User: The target is ribosomal protein S18-alanine N-acetyltransferase.

Target sequence: MALNNVNLGYTREFTKRDLNQVMEIAESSFSEYYSNGLIMDLHKSWPQAFRVYVFGDRIIGFIVGSKVNSEEARVLLLAVDENYRGMGIGRLLLDEFLQLCLRENIISVRLEVRTDNDRAISFYKKLGFVITARMKAYYSDSSDAFTMWKVI

Starting minibinder: MTRREAARLGRLRRFYDEAVEALERGPRDRPDLEHSARFIQAANVGLRLGLRDSERFARIRRYLRRQLDLLEGVDDDAARYQREDLREVLAQ

Structure prediction before any mutation:
Amino acid sequence: MALNNVNLGYTREFTKRDLNQVMEIAESSFSEYYSNGLIMDLHKSWPQAFRVYVFGDRIIGFIVGSKVNSEEARVLLLAVDENYRGMGIGRLLLDEFLQLCLRENIISVRLEVRTDNDRAISFYKKLGFVITARMKAYYSDSSDAFTMWKVI
Amino acid sequence: MTRREAARLGRLRRFYDEAVEALERGPRDRPDLEHSARFIQAANVGLRLGLRDSERFARIRRYLRRQLDLLEGVDDDAARYQREDLREVLAQ
Repeated sequence: MALNNVNLGYTREFTKRDLNQVMEIAESSFSEYYSNGLIMDLHKSWPQAFRVYVFGDRIIGFIVGSKVNSEEARVLLLAVDENYRGMGIGRLLLDEFLQLCLRENIISVRLEVRTDNDRAISFYKKLGFVITARMKAYYSDSSDAFTMWKVI
Repeated sequence: MTRREAARLGRLRRFYDEAVEALERGPRDRPDLEHSARFIQAANVGLRLGLRDSERFARIRRYLRRQLDLLEGVDDDAARYQREDLREVLAQ
């Protein structure tokens, strides 16, 4: 792939000016609703774990993480603009989050994913996550989630 | 080796040792997604720590092989994914 340089994009921490574009990606990517206030609260709780991928003037993808405890973190949201999927942007965002976790002495990372989202499950499996549980009726539409988990 | 690297290796070794101690408490006669995931990660950690030839690592591999055998007749999506994970780690 001719995109190692990629994309001419780069990553950085989220800022308030990114909010509208992040909300647009979230709305197109997730069935769950996330209010502006919630997104700003997630940023405030762990700013370094809220990162965006920027290309030109556009936000193309983002990741949001949280700490479960001193040794475990969680990927709360990870999304890439549908027109830019398959270009390694999600992997880049996740890898940077995992490096942050290592710097903060976190030993493991967990996440939830819809059981019918085979593409996302395959993505996380390739990055070393394994399924640990099924959570019945986890989402607002009563669909199930898998919990996936990795020791880093 | 830096202090950060040494601390990380220590945390990984603690995880591995705790997983080995918990191994006997896993179900013998039925699949268990959570226990198997824990020991899949423990096997991956054991490989990263160079423990492939140890008796403890062999015990983890025997448990995982038994779990794979128990899953062969299970027809659901979680089982299919876990069989993939088990086959991958056991091929190491």

Model: All structures and outcomes here come from computational prediction, not from measurement.

User: Would the binder mutation Gln41Glu be worth keeping for predicted binding?

Model: No, predicted binding declines. Gln41, in helix 2, hydrogen-bonds to the backbone of the target's Gly128 and Trp149. Glutamate still rests against target Val130, Trp149 and Val151, but loses those bonds and the contact with Lys150. The likely reason is that its carboxylate cannot donate hydrogen bonds as an amide does.

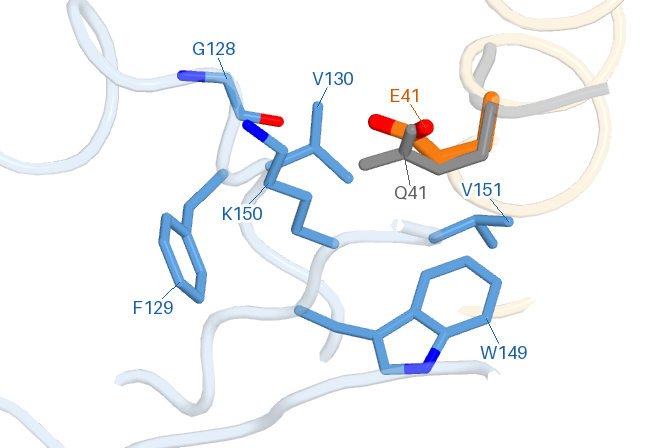
Gln41Glu near target Gly128, Val130, Trp149 and Val151, with the old side chain gray, the new one orange and target residues blue. The close-ups each come from a single predicted structure, whose polar contacts are dashed; the text follows the consensus of the predictions, so the two can differ.

User: Say whether Arg8His hurts or helps in the model.

Model: It helps predicted binding, and this variant becomes the best design so far. Arg8, in helix 1, lies against the target's Leu102. Histidine keeps that contact, adds packing with target Ile107 and Ile152, and hydrogen-bonds to the Ile152 backbone. A compact ring with polar nitrogens seems well suited to this hydrophobic patch with an available backbone group.

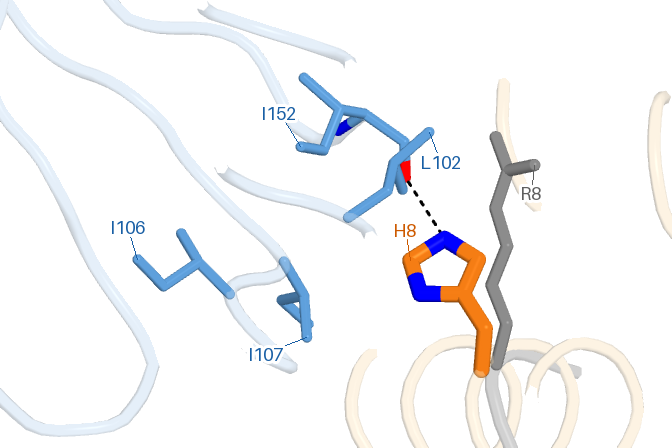
Arg8His with target Leu102, Ile107 and Ile152.

User: Determine whether predicted binding rises after Leu12Gly.

Model: No, it is predicted to fall sharply. Leu12, in helix 1, only grazes the target's Val151 and Ile152, and glycine makes no lasting contact. So small a loss hardly explains the drop. Glycine's flexibility may also destabilize the helix that presents His8 to the target.

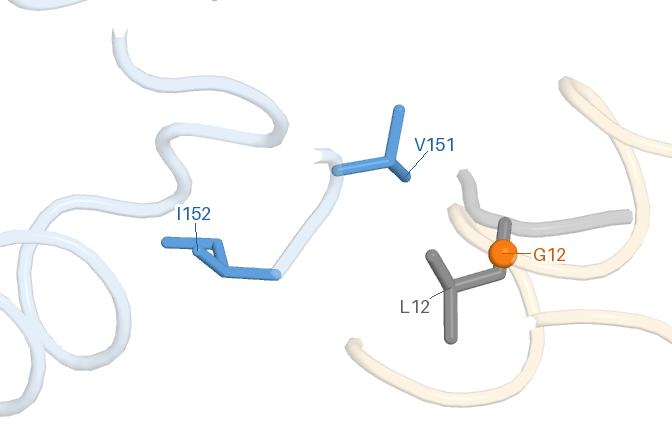
Leu12Gly with target Val151 and Ile152.

User: Does Arg14Lys + Arg48Leu + Gln82Trp leave the modelled target bound more firmly than the best design so far does?

Model: No, much less firmly, by prediction. In helix 1, Lys14 fails to keep arginine's salt bridge to the target's Glu71, despite having the same charge. In helix 2, Leu48 loses arginine's hydrogen bond to the target's Val151 backbone, and binder Val45 also leaves Val151. In helix 4, Trp82 gives up a faint contact with target Ile131. No single mutation can be blamed.

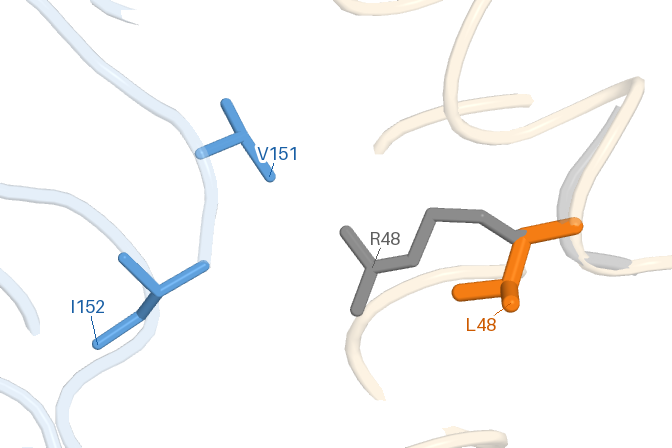
Arg48Leu with target Val151 and Ile152.

User: How does Phe15Tyr + Leu33Asp + Ala78Leu look for predicted binding?

Model: Poor; modelled binding deteriorates. Tyr15, in helix 1, still lies against the target's Trp149 and Val151, and Leu78, in helix 4, meets target Phe146 as alanine does. Asp33 loses leucine's light contact with the target strand from Ile131 to Arg134, while binder Asp85 gains a hydrogen bond to the Ile131 backbone. These contacts point to no clear cause.

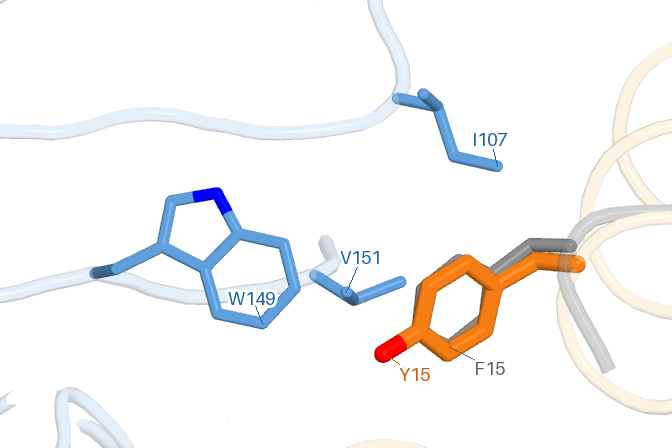
Phe15Tyr, one of this variant's mutations, with target Ile107, Trp149 and Val151.

User: Would Phe15Tyr be worth adopting on its own, by the predictions?

Model: No, computed binding declines, so this mutation alone is enough to do harm. Both rings pack against the target's Trp149 and Val151, so the contacts don't explain the difference. Possibly the added hydroxyl sits poorly in these hydrophobic surroundings without a hydrogen-bond partner.

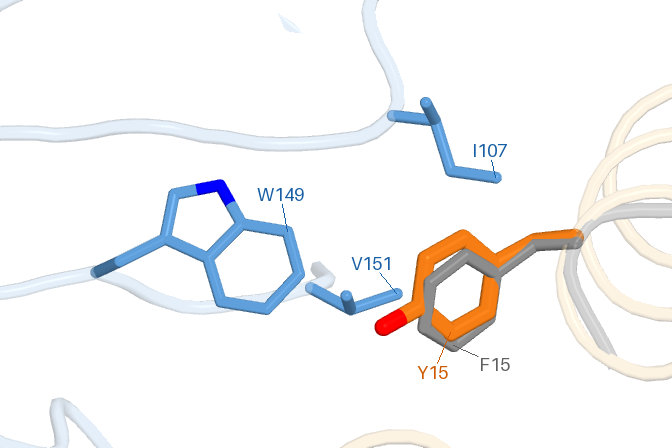
Phe15Tyr alone, with target Ile107, Trp149 and Val151.

User: Is Arg48Ser expected to hurt or help?

Model: It hurts predicted binding. Arg48 reaches from helix 2 to hydrogen-bond with the backbone of the target's Val151, whereas the short serine has no consistent target contact. The lost bond may contribute, but so may serine's small size and weaker preference for helices.

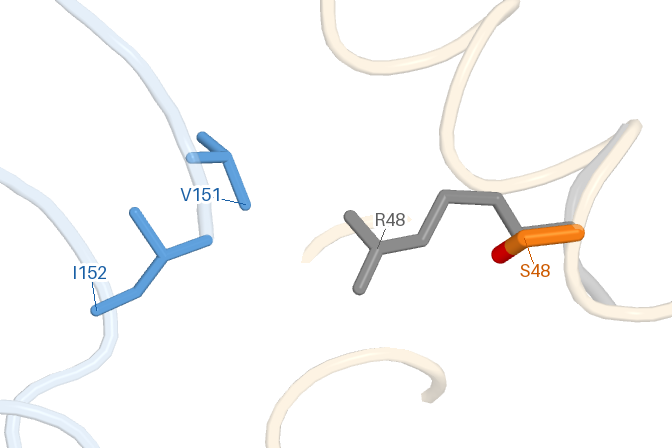
Arg48Ser with target Val151 and Ile152.

User: Does modelled binding rise after Arg11Ile?

Model: No, it falls in the model. Arg11, in helix 1, both leans on the target's Asn105 and hydrogen-bonds to it. Isoleucine contacts target Ile107 instead, and binder Tyr81 and Glu84 add contacts with target Lys125. These gains apparently don't replace a long polar side chain engaging the Asn105 loop.

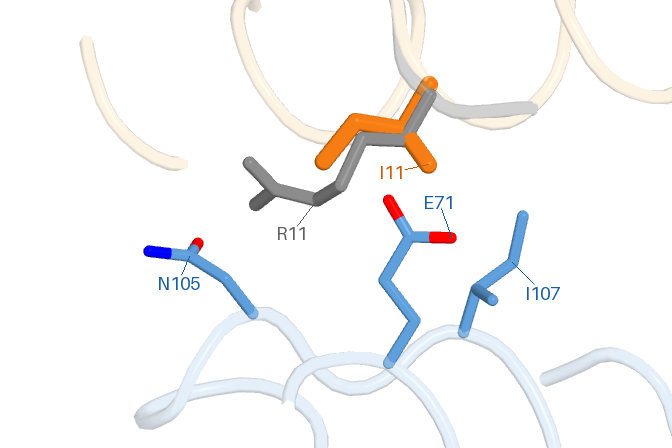
Arg11Ile with target Glu71, Asn105 and Ile107.

User: Is the target predicted to be held more firmly with Val45Leu + Asp77Glu + Gln82His?

Model: No, far less firmly in the prediction. Leu45 loses valine's packing against the target's Val151. In helix 4, Asp77 forms a salt bridge with target Arg134 and touches Phe146; the longer Glu77 does neither and lands near target Asp118, a like charge. His82 just brushes target Val130 and Ile131. Repulsion and lost contacts are plausible causes, but their shares can't be separated.

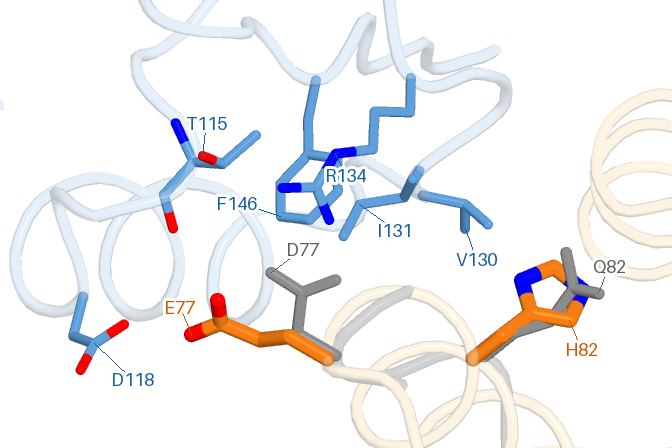
Asp77Glu and Gln82His with target Asp118, Val130, Ile131, Arg134 and Phe146.

User: What is the computed outlook for Arg4Lys + Arg48Pro + Asp85Lys?

Model: Very poor; predicted binding drops steeply. Lys85, in helix 4, still touches the target's Val130, but replaces aspartate's salt bridge to target Lys125 with a like charge. Pro48 loses the hydrogen bond to the target's Val151 backbone and may distort helix 2. Position 4, in helix 1, has only marginal contact as either residue. The charge reversal and the proline are both suspects.

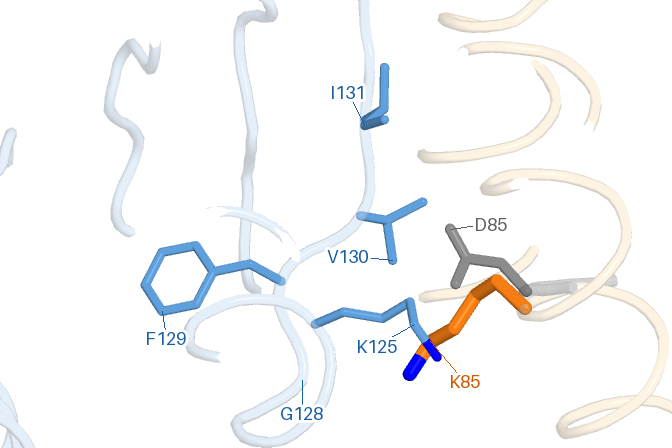
Asp85Lys with target Lys125, Val130 and Ile131.

User: If Leu9Arg + Gln82Met + Asp85Ser were adopted, would the predictions support keeping it?

Model: Yes, predicted binding improves, and all three mutations join His8 in the best design so far. Met82 settles against the target's Val130, a natural partner for its nonpolar chain, whereas glutamine only skims target Ile131. Ser85 gives up aspartate's Val130 contact and swaps the salt bridge to target Lys125 for a hydrogen bond. Position 9 has no stable target contact as either residue.

Elsewhere, binder Arg4 packs against target Arg103, binder Ile40 takes over from Gln41 against Val130, and Gln41 adds a hydrogen bond to the target's Val151 backbone. The credit belongs to the combination.

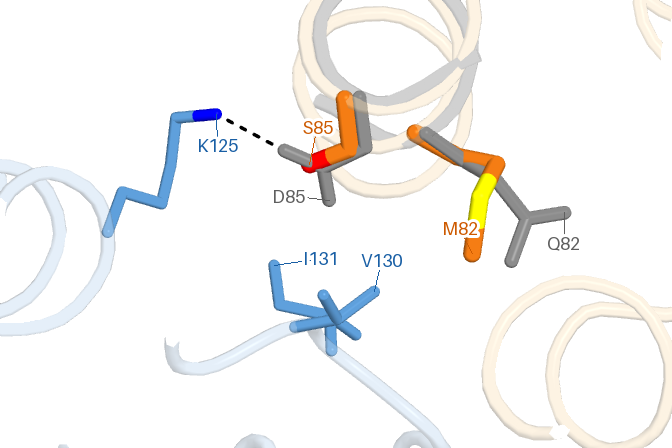
Asp85Ser and Gln82Met with target Lys125, Val130 and Ile131.

User: Say whether Arg4Asp + Ala37Val + Gln41Asp hurts or helps in the model.

Model: It hurts predicted binding severely. The complex has no reliably predicted arrangement, so the new contacts can't be read. In the best design so far, Arg4 hydrogen-bonds to the target's Arg103 backbone, Ala37 in helix 2 sits against target Val130 and Thr132, and Gln41 bonds to the target backbone at Gly128, Trp149 and Val151. Aspartate can't donate such bonds and valine may crowd the strand, but the cause is uncertain.

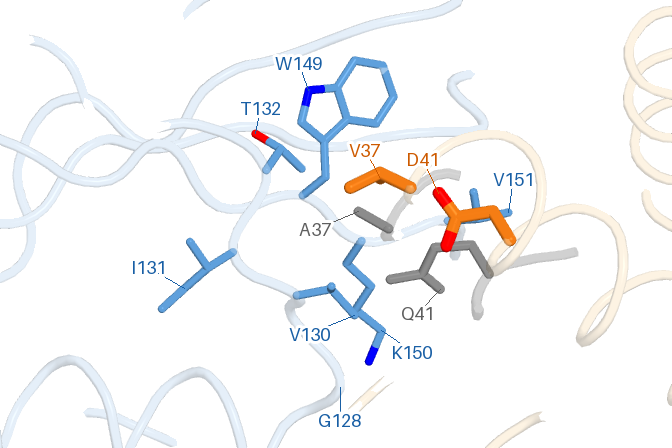
Gln41Asp and Ala37Val with target Gly128, Val130, Thr132, Trp149 and Val151.

User: Determine whether computed binding rises after Arg11Glu + Leu12Pro + Glu34Phe.

Model: No, it is expected to fall. Glu11 loses the target's Asn105, and Pro12 loses the packing that Leu12 now has with target Ile107. In helix 2, Phe34 lacks Glu34's backbone-to-backbone hydrogen bond with target Thr132. Binder His8 also loses its contacts with target Ile107 and Ile152, and binder Val45 leaves target Val151. That would fit proline disturbing helix 1, though its effect isn't isolated.

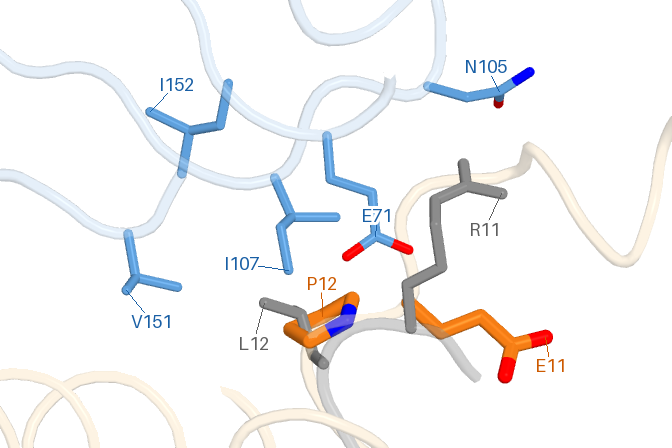
Arg11Glu and Leu12Pro with target Asn105, Ile107, Val151 and Ile152.

User: Does Ala37Tyr give a firmer predicted hold on the target?

Model: No, a looser one in the model. Tyrosine keeps alanine's contacts with the target's Val130 and Thr132 and also reaches Trp149. However, binder Glu34 and Gln41 lose their hydrogen bonds to the backbone of target Thr132 and Val151, respectively, and binder Met82 leaves Val130. The bulky ring probably keeps helix 2 from seating closely on the target's strands.

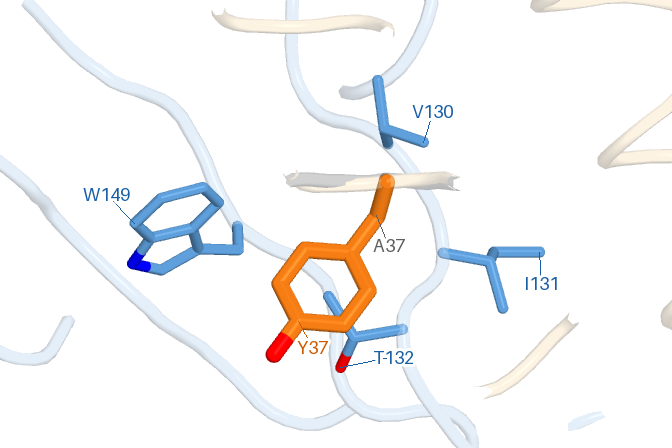
Ala37Tyr with target Val130, Thr132 and Trp149.

User: How does Arg48Ile look in the predictions?

Model: Unremarkable, with predicted binding about unchanged, so Arg48 stays. In the current design, arginine hydrogen-bonds to the backbone of the target's Ile152, while isoleucine makes no persistent contact. That bond therefore seems dispensable here. The contacts don't explain why serine fares worse, but it differs in size and is tested in an earlier design.

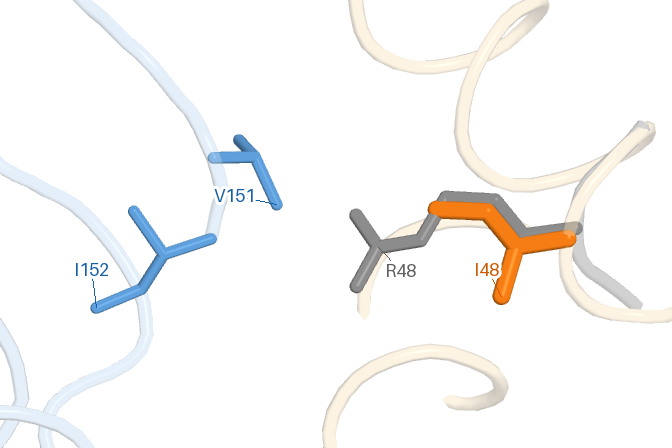
Arg48Ile with target Val151 and Ile152.

User: Would His8Arg + Glu34Leu + Ala37Asn be worth keeping for modelled binding?

Model: No, predicted binding declines greatly. Arg8 retains only the target's Leu102, giving up Ile107 and Ile152, which fits the earlier advantage of histidine. Leu34 loses the backbone bond to target Thr132. Asn37 adds hydrogen bonds to the target's Val130 and Ile131 backbone, but binder Arg11 loses its bond to target Asn105, Arg14 its bridge to Glu71, and Val45 its packing with Val151. The local gain seems outweighed by losses across both helices.

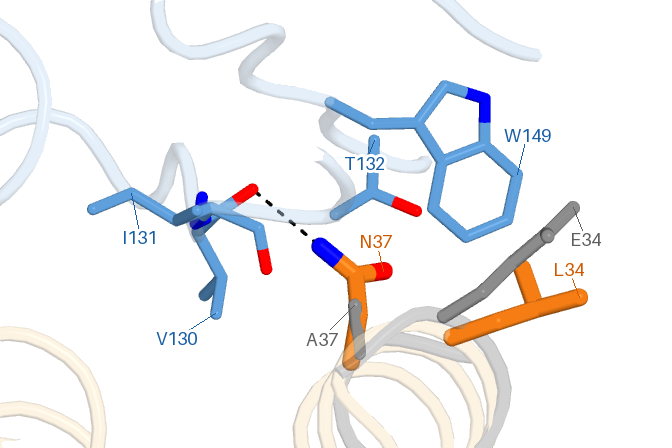
Ala37Asn and Glu34Leu with target Val130, Ile131 and Thr132.

User: Is Phe15Met + Ala37Ser + Gln41Ala predicted to hurt or help?

Model: It hurts computed binding. Met15 keeps the target's Val151 but loses Trp149, while Ser37 matches alanine's contacts. Ala41 still touches Trp149 and Val151, but can't make glutamine's hydrogen bonds to the target backbone. Losing the aromatic ring, the amide or both could account for the decline.

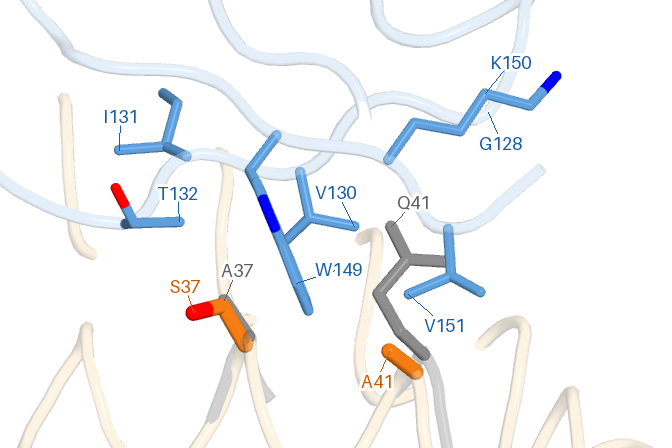
Gln41Ala and Ala37Ser with target Gly128, Val130, Thr132, Trp149 and Val151.

User: Does predicted binding rise after Phe15Met + Ile40Val + Ala78Asn?

Model: No, it falls a long way in the model. Close packing fades to glancing contact at each site: Met15 with the target's Trp149 and Val151, Val40 with target Val130, and Asn78 with target Phe146. Binder Tyr81 also loses its hydrogen bond to target Asp118 and its contact with Ile121, and Gln41 loses its Val151 bond. Binder Leu33 gains contacts along the target's Ile131 to Ala133, apparently too little to compensate.

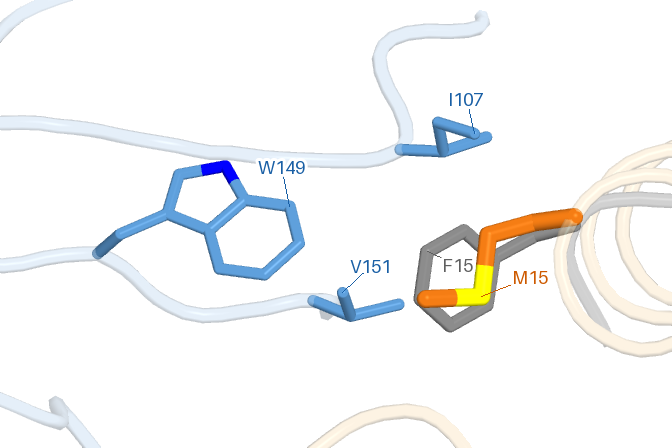
Phe15Met with target Ile107, Trp149 and Val151.

User: Which design is best overall, and what does this target want from a binder?

Model: The best carries Arg8His + Leu9Arg + Gln82Met + Asp85Ser. Its interface is confidently modelled, and its predicted binding is far better than the starting design's.

Final sequence: MTRREAAHRGRLRRFYDEAVEALERGPRDRPDLEHSARFIQAANVGLRLGLRDSERFARIRRYLRRQLDLLEGVDDDAARYMRESLREVLAQ

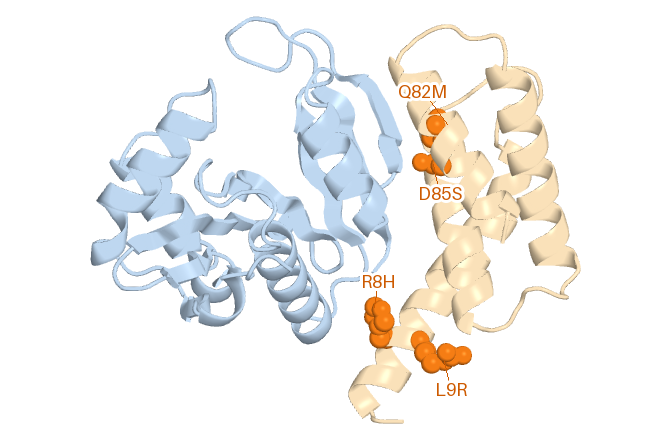
The whole final complex, with the target pale blue, the binder pale orange and the side chains that differ from the start as orange spheres.

In helix 1, the predictions favor histidine at position 8 against the target's Leu102, Ile107 and Ile152, arginine at 11 for target Asn105, leucine at 12, and phenylalanine at 15 against target Trp149 and Val151. Binder Arg14 adds a salt bridge to target Glu71.

In helix 2, they favor a small residue at 37 and glutamine at 41, whose amide bonds to the target backbone. Binder Ile40 and Val45 cover target Val130 and Val151, while position 48 tolerates isoleucine.

In helix 4, the favored arrangement pairs binder Asp77 with target Arg134, Ala78 with Phe146, Tyr81 with Asp118 and its hydrophobic neighbors, Met82 with Val130, and Glu84 and Ser85 with Lys125. None of these is tested alone.

The predictions argue against glycine at binder position 12, tyrosine at 15 or 37, an acid at 41, and serine at 48. Less certainly, since these come only in combinations, they disfavor proline within the helices and like charges facing the target's Asp118 or Lys125.